Interviewer: The target is a heme-binding protein: MATLNLAEAEAILGGSKAKMVELGVKMSISVVDPRGDLITMCKMDGAPWRPPAVSRAKAVASASFEVASGALTDNSQAPIFRAFMAMEGGHMIPGQGALPVFRDGEIIGAVGGSGGTAQEDEDCARAGIEAAGFSASR

The starting nanobody, numbered sequentially along its chain, is: EVQLVESGGGLVQPGRSLTLSCAASGFAVRGYAVGWYRQAPGKQRELVAAIASFRRYYADSVKGRFTISRDNAKNSIYLQMNSLRPEDTALYYCAATGIGPSGRTTYWGQGTQVTVSS

Folding the sequences together gives this model.
């Protein structure tokens, strides 16, 4: 199977929520497939005001370029990255907080967080990926 | 050694089709954002089509006429150019851009000429 299924995405969310409890933070977490289609998400009760769309937009960036979304923060990047980001009309965000999901070196989706610090967002994404038995690096 | 080698260019009549190929060696195109650029004489190089993971981009001037594809098994990128017009005349380059430990890396091909003329 080349992409995350719902059961796997829910396992990722479970691990991310456990990390949120450990860190004492409340945020939104989105899990997308490699095309950037939303599989599942949660917005924790009491999360700061920020649309769940931000967590998804970071995940879309990670899925599209197969890297941590934080690696994309320089808007002067190559024309090819800028073309894709412009095409998405703000629904692809190049800020820290999302990670790609790999199985055996193949991209199968991405996980993005929003509502903590940038590092907390990424940490919760990583924890979910690892708890489900996947890798955030190829 | 890392290389991108374009082929498939040539002289064709308006309305005809060409397929450009770009063969990569020394690295895997999987995981890179790959694209076709073109540069006409006296013009700036422009991105005309790109593929990243499962996403495709096309410049407005080629949308509906050009199709980009990637074959990871052959480590190759293709551009199908249909309904060619004289304004498509240009030197066409493929390029692959990725982000590694040292930051952004882009590999370029040498280019293949496409001339659309009666």
């Amino acid at each position: 199977m080349a992409t995350l299924n719902l059961a796997e995405a829910e396992a990722i969310l479970g691990g991310s929520k456990a990390k949120m409890v450990e860190l004492g933070v409340k945020m939104s977490i989105s899990v997308v497939d490699p095309r950037g289609d939303l599989i599942t998400m949660c917005k924790m009760d009491g999360a700061p005001w920020r649309p769940p769309a931000v967590s998804r937009a970071k995940a879309v960036a990670s899925a599209s370029f197969e890297v941590a979304s934080g690696a994309l923060t320089d808007n002067s990047q190559a024309p090819i990255f800028r073309a894709f980001m412009a095409m998405e009309g703000g629904h692809m965000i190049p800020g820290q907080g999302a990670l790609p999901v790999f199985r055996d070196g193949e991209i199968i989706g991405a996980v993005g967080g929003s509502g903590g610090t940038a590092q907390e967002d990424e940490d919760c994404a990583r924890a979910g990926i690892e708890a489900a038995g996947f890798s955030a690096s190829r | 050694e890392v290389q991108l080698v374009e082929s498939g260019g040539g002289l064709v009549q308006p309305g005809r089709s060409l397929t450009l190929s770009c063969a990569a060696s020394g690295f895997a195109v999987r995981g890179y954002a790959v694209g076709w650029y073109r540069q006409a004489p006296g013009k700036q190089r422009e991105l005309v089509a790109a593929i990243a993971s499962f996403r495709r981009y096309y410049a407005d001037s080629v949308k509906g006429r050009f199709t980009i594809s990637r074959d990871n098994a052959k480590n190759s990128i293709y551009l199908q150019m249909n309904s060619l017009r004289p304004e498509d005349t240009a030197l066409y380059y493929c390029a692959a851009t990725g982000i590694g430990p040292s930051g952004r890396t882009t590999y370029w091909g040498q280019g293949t000429q496409v001339t659309v003329s009666s």

Designer: All the structures and outcomes here are computed predictions about the interface, not measurements.

Interviewer: The first design has R55W and I99Y. In the binder's CDR2 loop, R55 hydrogen-bonds to target R35 and S64, touches F84 and forms a salt bridge with E88. In CDR3, I99 meets target V67, A71 and F81. How does the interaction change?

Designer: It is predicted to weaken, so both mutations are dropped. W55 reaches target V60 and M92 but gives up the salt bridge, and Y99 keeps only A71. Binder S53 loses its hydrogen bonds too, suggesting that the bulky rings disturb the fit.

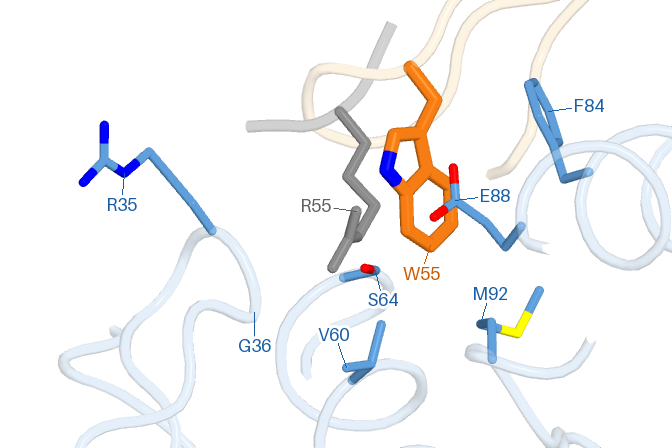
R55W, with the old side chain gray, the new one orange, and target residues including S64, F84 and E88 blue. Throughout, dashed lines are the polar contacts of just the one model drawn; the discussion ignores those that don't recur across predictions.

Interviewer: Binder S53 hydrogen-bonds to target E66 and the A63 backbone, while F54 rests on target P34 and R35. Do S53M and F54I strengthen binding?

Designer: No, predicted binding stays about the same, and neither is kept. M53 trades hydrogen bonds for packing against target F65 and E66, while I54 only grazes P34. Gains and losses may cancel.

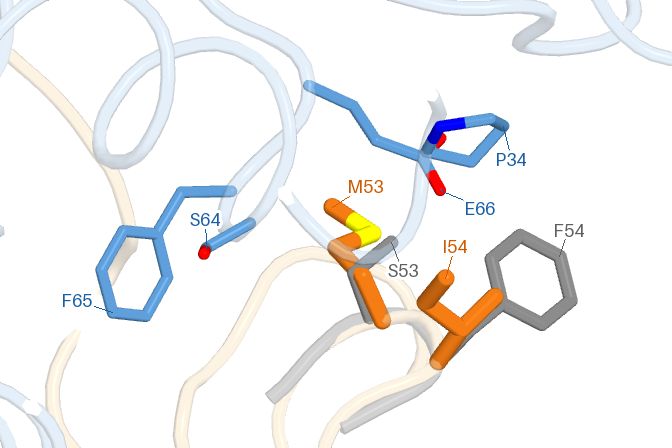
S53M and F54I near target P34, F65 and E66, with the old binder overlaid on the new pose.

Interviewer: Would F54R with R55L, replacing the ring on target P34 and the bridge to E88, bind less well?

Designer: No, about as well in the prediction, so the working design stays. R54 hydrogen-bonds to the target backbone at P34 and A63 and pairs with E66, and L55 lies against S64, F65 and F84. The new polar bonds may just offset the lost ones.

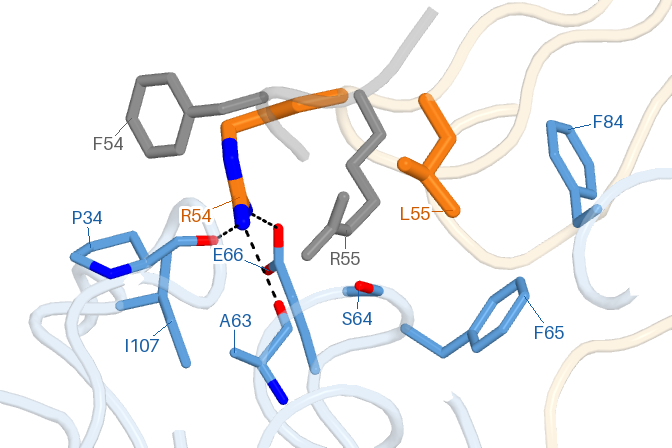
F54R and R55L beside target P34, A63, E66 and F84.

Interviewer: Binder R56 only skims target F84 and M87. How would R56P change the interaction, together with R55E, which reverses the charge facing target E88?

Designer: It likely wouldn't change it, and neither carries forward. Both new residues make little contact. Binder R30 gains a salt bridge with target E66, which might compensate.

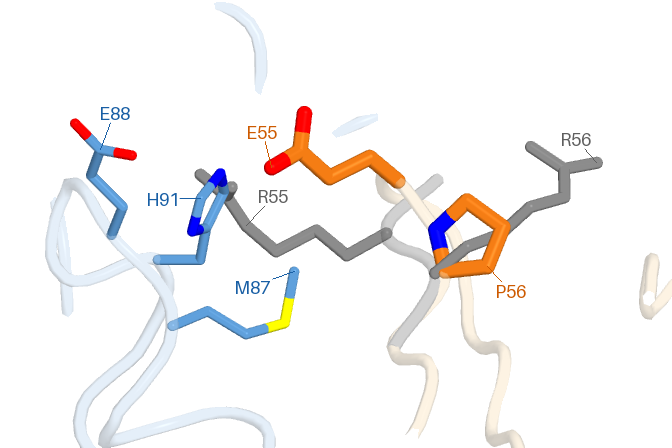
R55E and R56P near target M87, E88 and H91, with the old binder overlaid on the new pose.

Interviewer: Tell me if S53D and R55K, replacing the binder's partners for target E66 and E88, compromise binding.

Designer: Yes, predicted binding is severely compromised, and both are discarded. No reliable arrangement of the complex emerges, so contacts can't explain it. An aspartate near target E66 could be repelled.

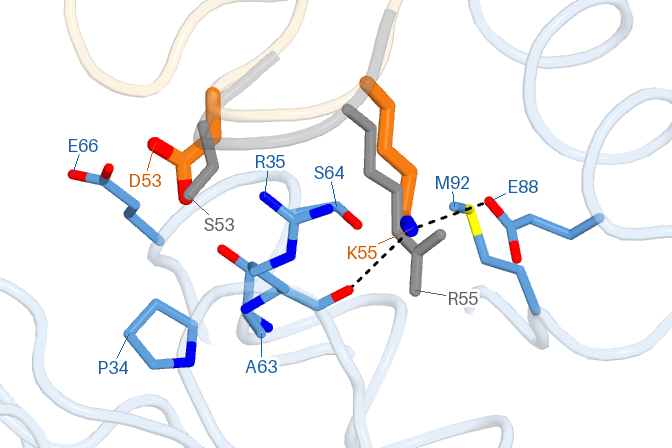
S53D and R55K with target S64, E66 and E88.

Interviewer: In CDR1, G31 brushes target F65, E66 and R138, and in CDR3, R104 leans on target A78 and F81. What's the likely effect of G31D with R104T?

Designer: Likely no real change, so the working design stands. D31 has no lasting contact, and T104 shifts to target D74 and N75, perhaps an even exchange.

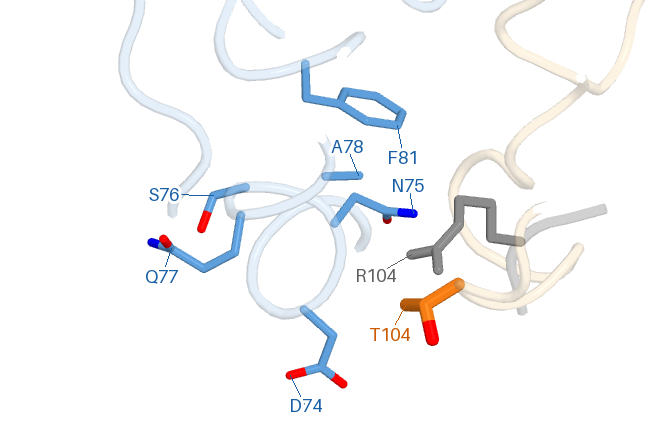
R104T near target D74, N75, A78 and F81.

Interviewer: Also in CDR1, A33 sits against target I80 and F81, and G35 just reaches I80. How do A33N and G35W alter the interaction?

Designer: The predicted interaction is greatly diminished, so both are dropped. The binder can't be placed with confidence. Larger side chains may not fit against this hydrophobic patch, though either mutation could be responsible.

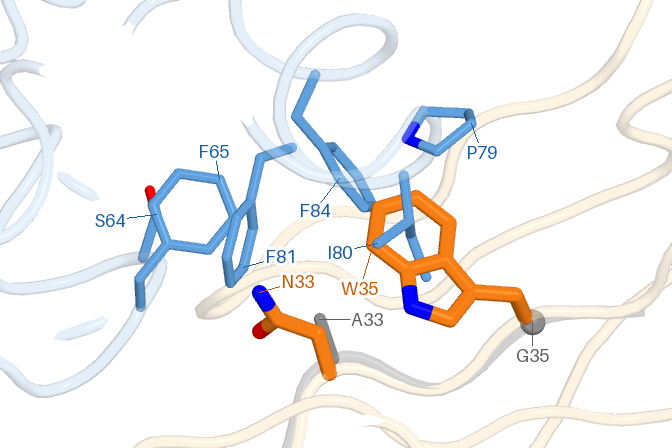
A33N and G35W overlaid on the earlier design's pose, near target I80, F81 and F84.

Interviewer: T97 in CDR3 also touches target I80 and F81. Does T97V strengthen binding?

Designer: No, computed binding is about the same, and threonine stays. Valine meets target A78 and F81. The two side chains are similar in shape, so the hydroxyl seems to matter little.

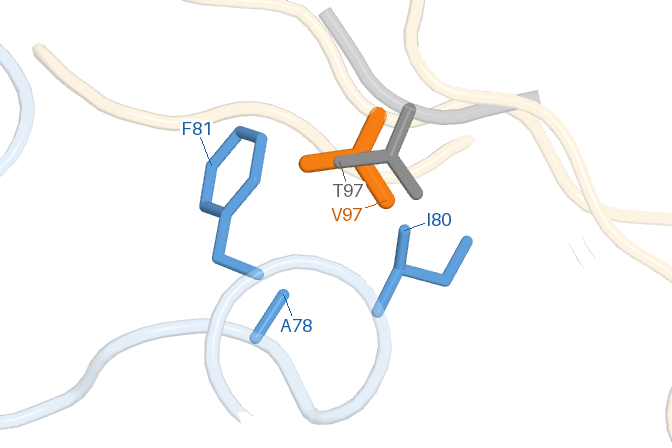
T97V beside target A78, I80 and F81.

Interviewer: A50 in CDR2 lies against target I80 and F84. Would A50M bind less well?

Designer: Yes, it is expected to bind far less well, so alanine stays. There is no dependable pose to inspect, but methionine probably needs more room than this target helix leaves.

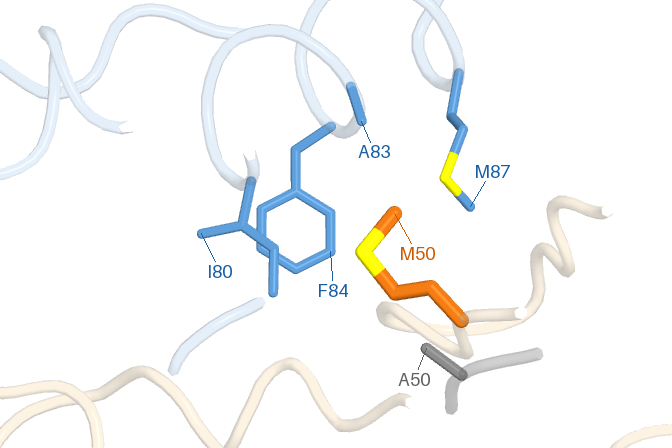
A50M with target I80, A83, F84 and M87.

Interviewer: Back to binder S53, bonded to target A63 and E66, and F54, on target P34 and R35. How would S53L with F54R change the interaction?

Designer: They are predicted to strengthen it, and this becomes the working design. L53 packs against target F65 and E66, while R54 bonds to the P34 and A63 backbone and forms a salt bridge with E66. Arginine may take over serine's polar role while leucine adds packing. R54 made these contacts alongside R55L without a gain, so I can't credit it alone.

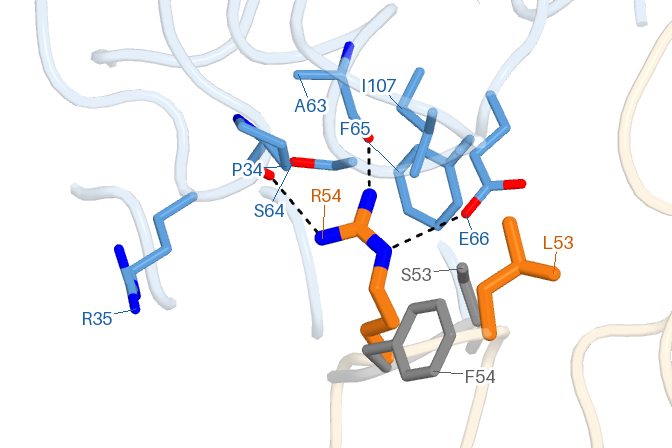
S53L and F54R near target P34, A63, F65 and E66, with the old binder overlaid on the new pose.

Interviewer: Y57 in CDR2 covers target A83, F84 and M87, and the backbone of G100 in CDR3 bonds to target N75. Tell me if Y57K and G100M compromise binding.

Designer: Yes, modelled binding suffers, and neither is kept. K57 pairs with target E88 but leaves A83, and M100 touches V67 instead of bonding to N75. Binder R54 also loses its bonds to the target backbone. The new contacts apparently can't cover those losses.

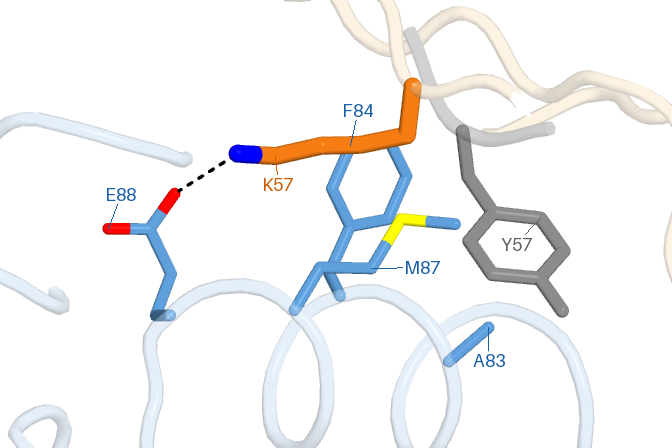
Y57K beside target A83, F84, M87 and E88.

Interviewer: A52 in CDR2 contacts target F65 and F84, and binder I99 now contacts F65, V67 and F81. What's the likely effect of A52M with I99T?

Designer: Likely a large loss in binding, so both go. M52 adds target F81, but T99 retains only F81, and binder G100 loses its bond to N75. Crowding at 52, thinner hydrophobic cover at 99, or both could explain it.

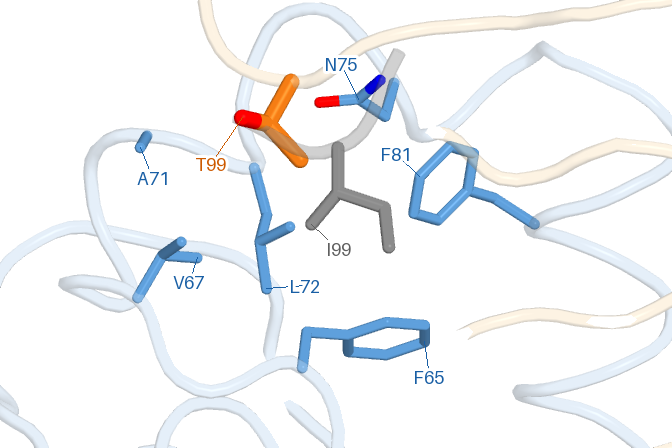
I99T near target F65, V67 and F81.

Interviewer: Binder R55 still bonds to target S64, touches F84 and pairs with E88, while R104 now pairs with target D74. How do R55M and R104S alter the interaction?

Designer: The predicted interaction is enhanced, and both join the working design. M55 settles against target S64, F65 and F84. S104 has no stable contact, but the binder's G103 backbone gains a bond to target N75. Flexible, nonpolar methionine may suit those rings, although leucine made similar contacts in a design that didn't improve, and neither mutation is tested alone.

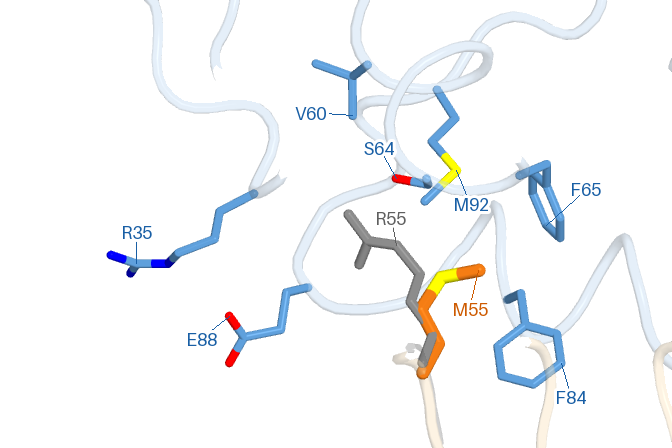
R55M among target S64, F65, F84 and E88.

Interviewer: In CDR3, T97 touches target F81, and the G98 backbone bonds to target N75. Do T97I and G98E strengthen binding?

Designer: No, predicted binding holds about level, and neither is adopted. Both contacts persist, probably because isoleucine still reaches the ring and a backbone bond can survive a new side chain.

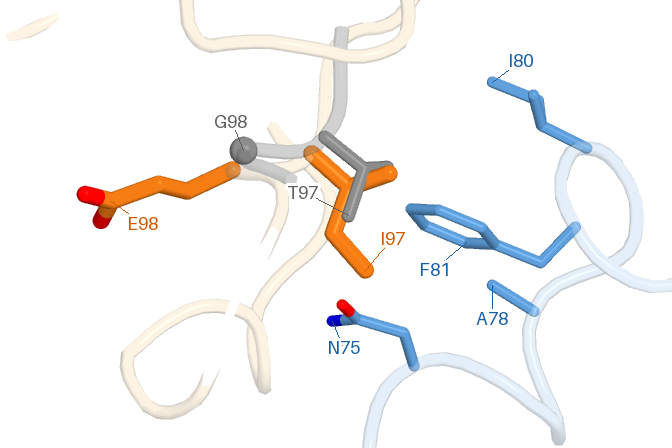
T97I and G98E near target N75, I80 and F81.

Interviewer: P101 in CDR3 rests on target A71. Would P101A bind less well than the working design?

Designer: No, it is predicted to bind better, and it is kept. Alanine itself hardly meets the target, but binder G103 moves its backbone bond to target D74, while S104 touches D74 and hydrogen-bonds to N75. Removing proline's constraint may let the loop settle more favorably.

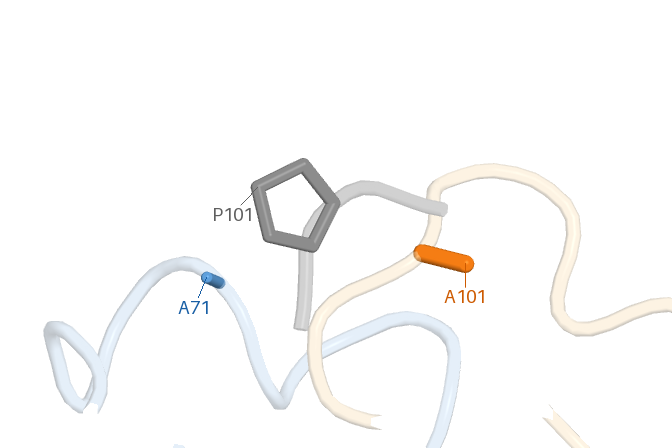
P101A beside target A71.

Interviewer: Binder A52 now lies against target F84. How would A52V change the interaction?

Designer: It would weaken it sharply in the prediction, so alanine stays. Valine reaches target F65 as well, but binder I99 loses F65 and R54 stops packing against P34. Extra bulk probably displaces its neighbors, which also fits the design containing A52M.

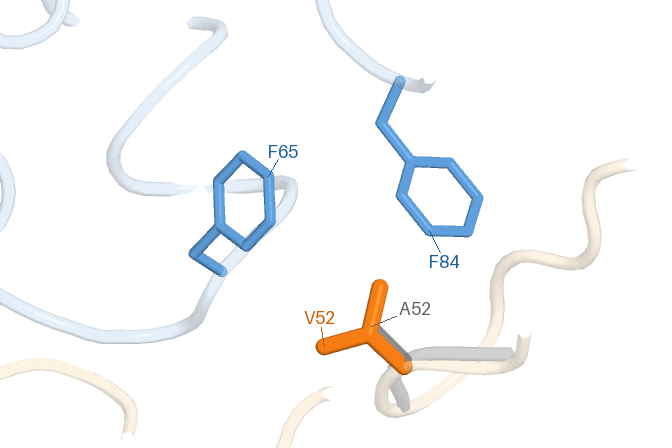
A52V beside target F65 and F84.

Interviewer: Which design is best overall?

Designer: The one carrying S53L, F54R, R55M, P101A and R104S, which is predicted to bind far better than the start: EVQLVESGGGLVQPGRSLTLSCAASGFAVRGYAVGWYRQAPGKQRELVAAIALRMRYYADSVKGRFTISRDNAKNSIYLQMNSLRPEDTALYYCAATGIGASGSTTYWGQGTQVTVSS

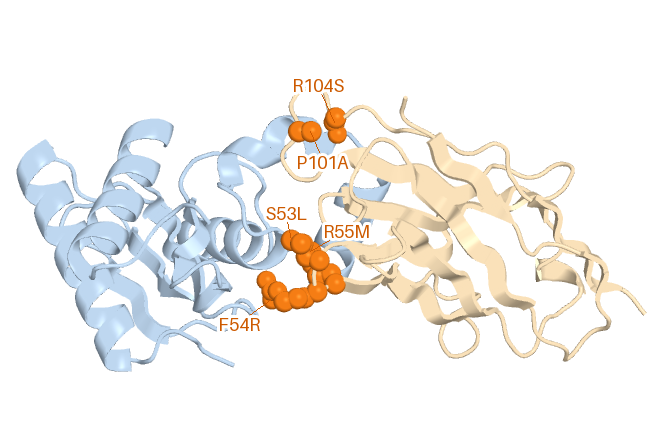
The final complex, with the target pale blue, the binder pale orange and side chains that differ from the start as orange spheres.

Interviewer: What does this target want from a binder?

Designer: The predictions favor close, nonpolar cover of target F65, I80, F81 and F84. Binder A33, A50 and A52 supply small side chains there, surrounded by framework L47 and by L53, M55, Y57 and I99. Position 97 tolerates threonine, valine or isoleucine.

Around that patch, they favor arginine at 54, alongside leucine at 53, to reach target E66 and the nearby backbone. They also favor alanine over proline at 101, with the CDR3 backbone and S104 hydrogen-bonding at target D74 and N75.

They argue most clearly against enlarging binder A50 or A52. Bulk at 33 and 35, aspartate at 53, and replacing Y57 or I99 also look risky, though that evidence comes from paired mutations. A salt bridge to target E88 appears dispensable.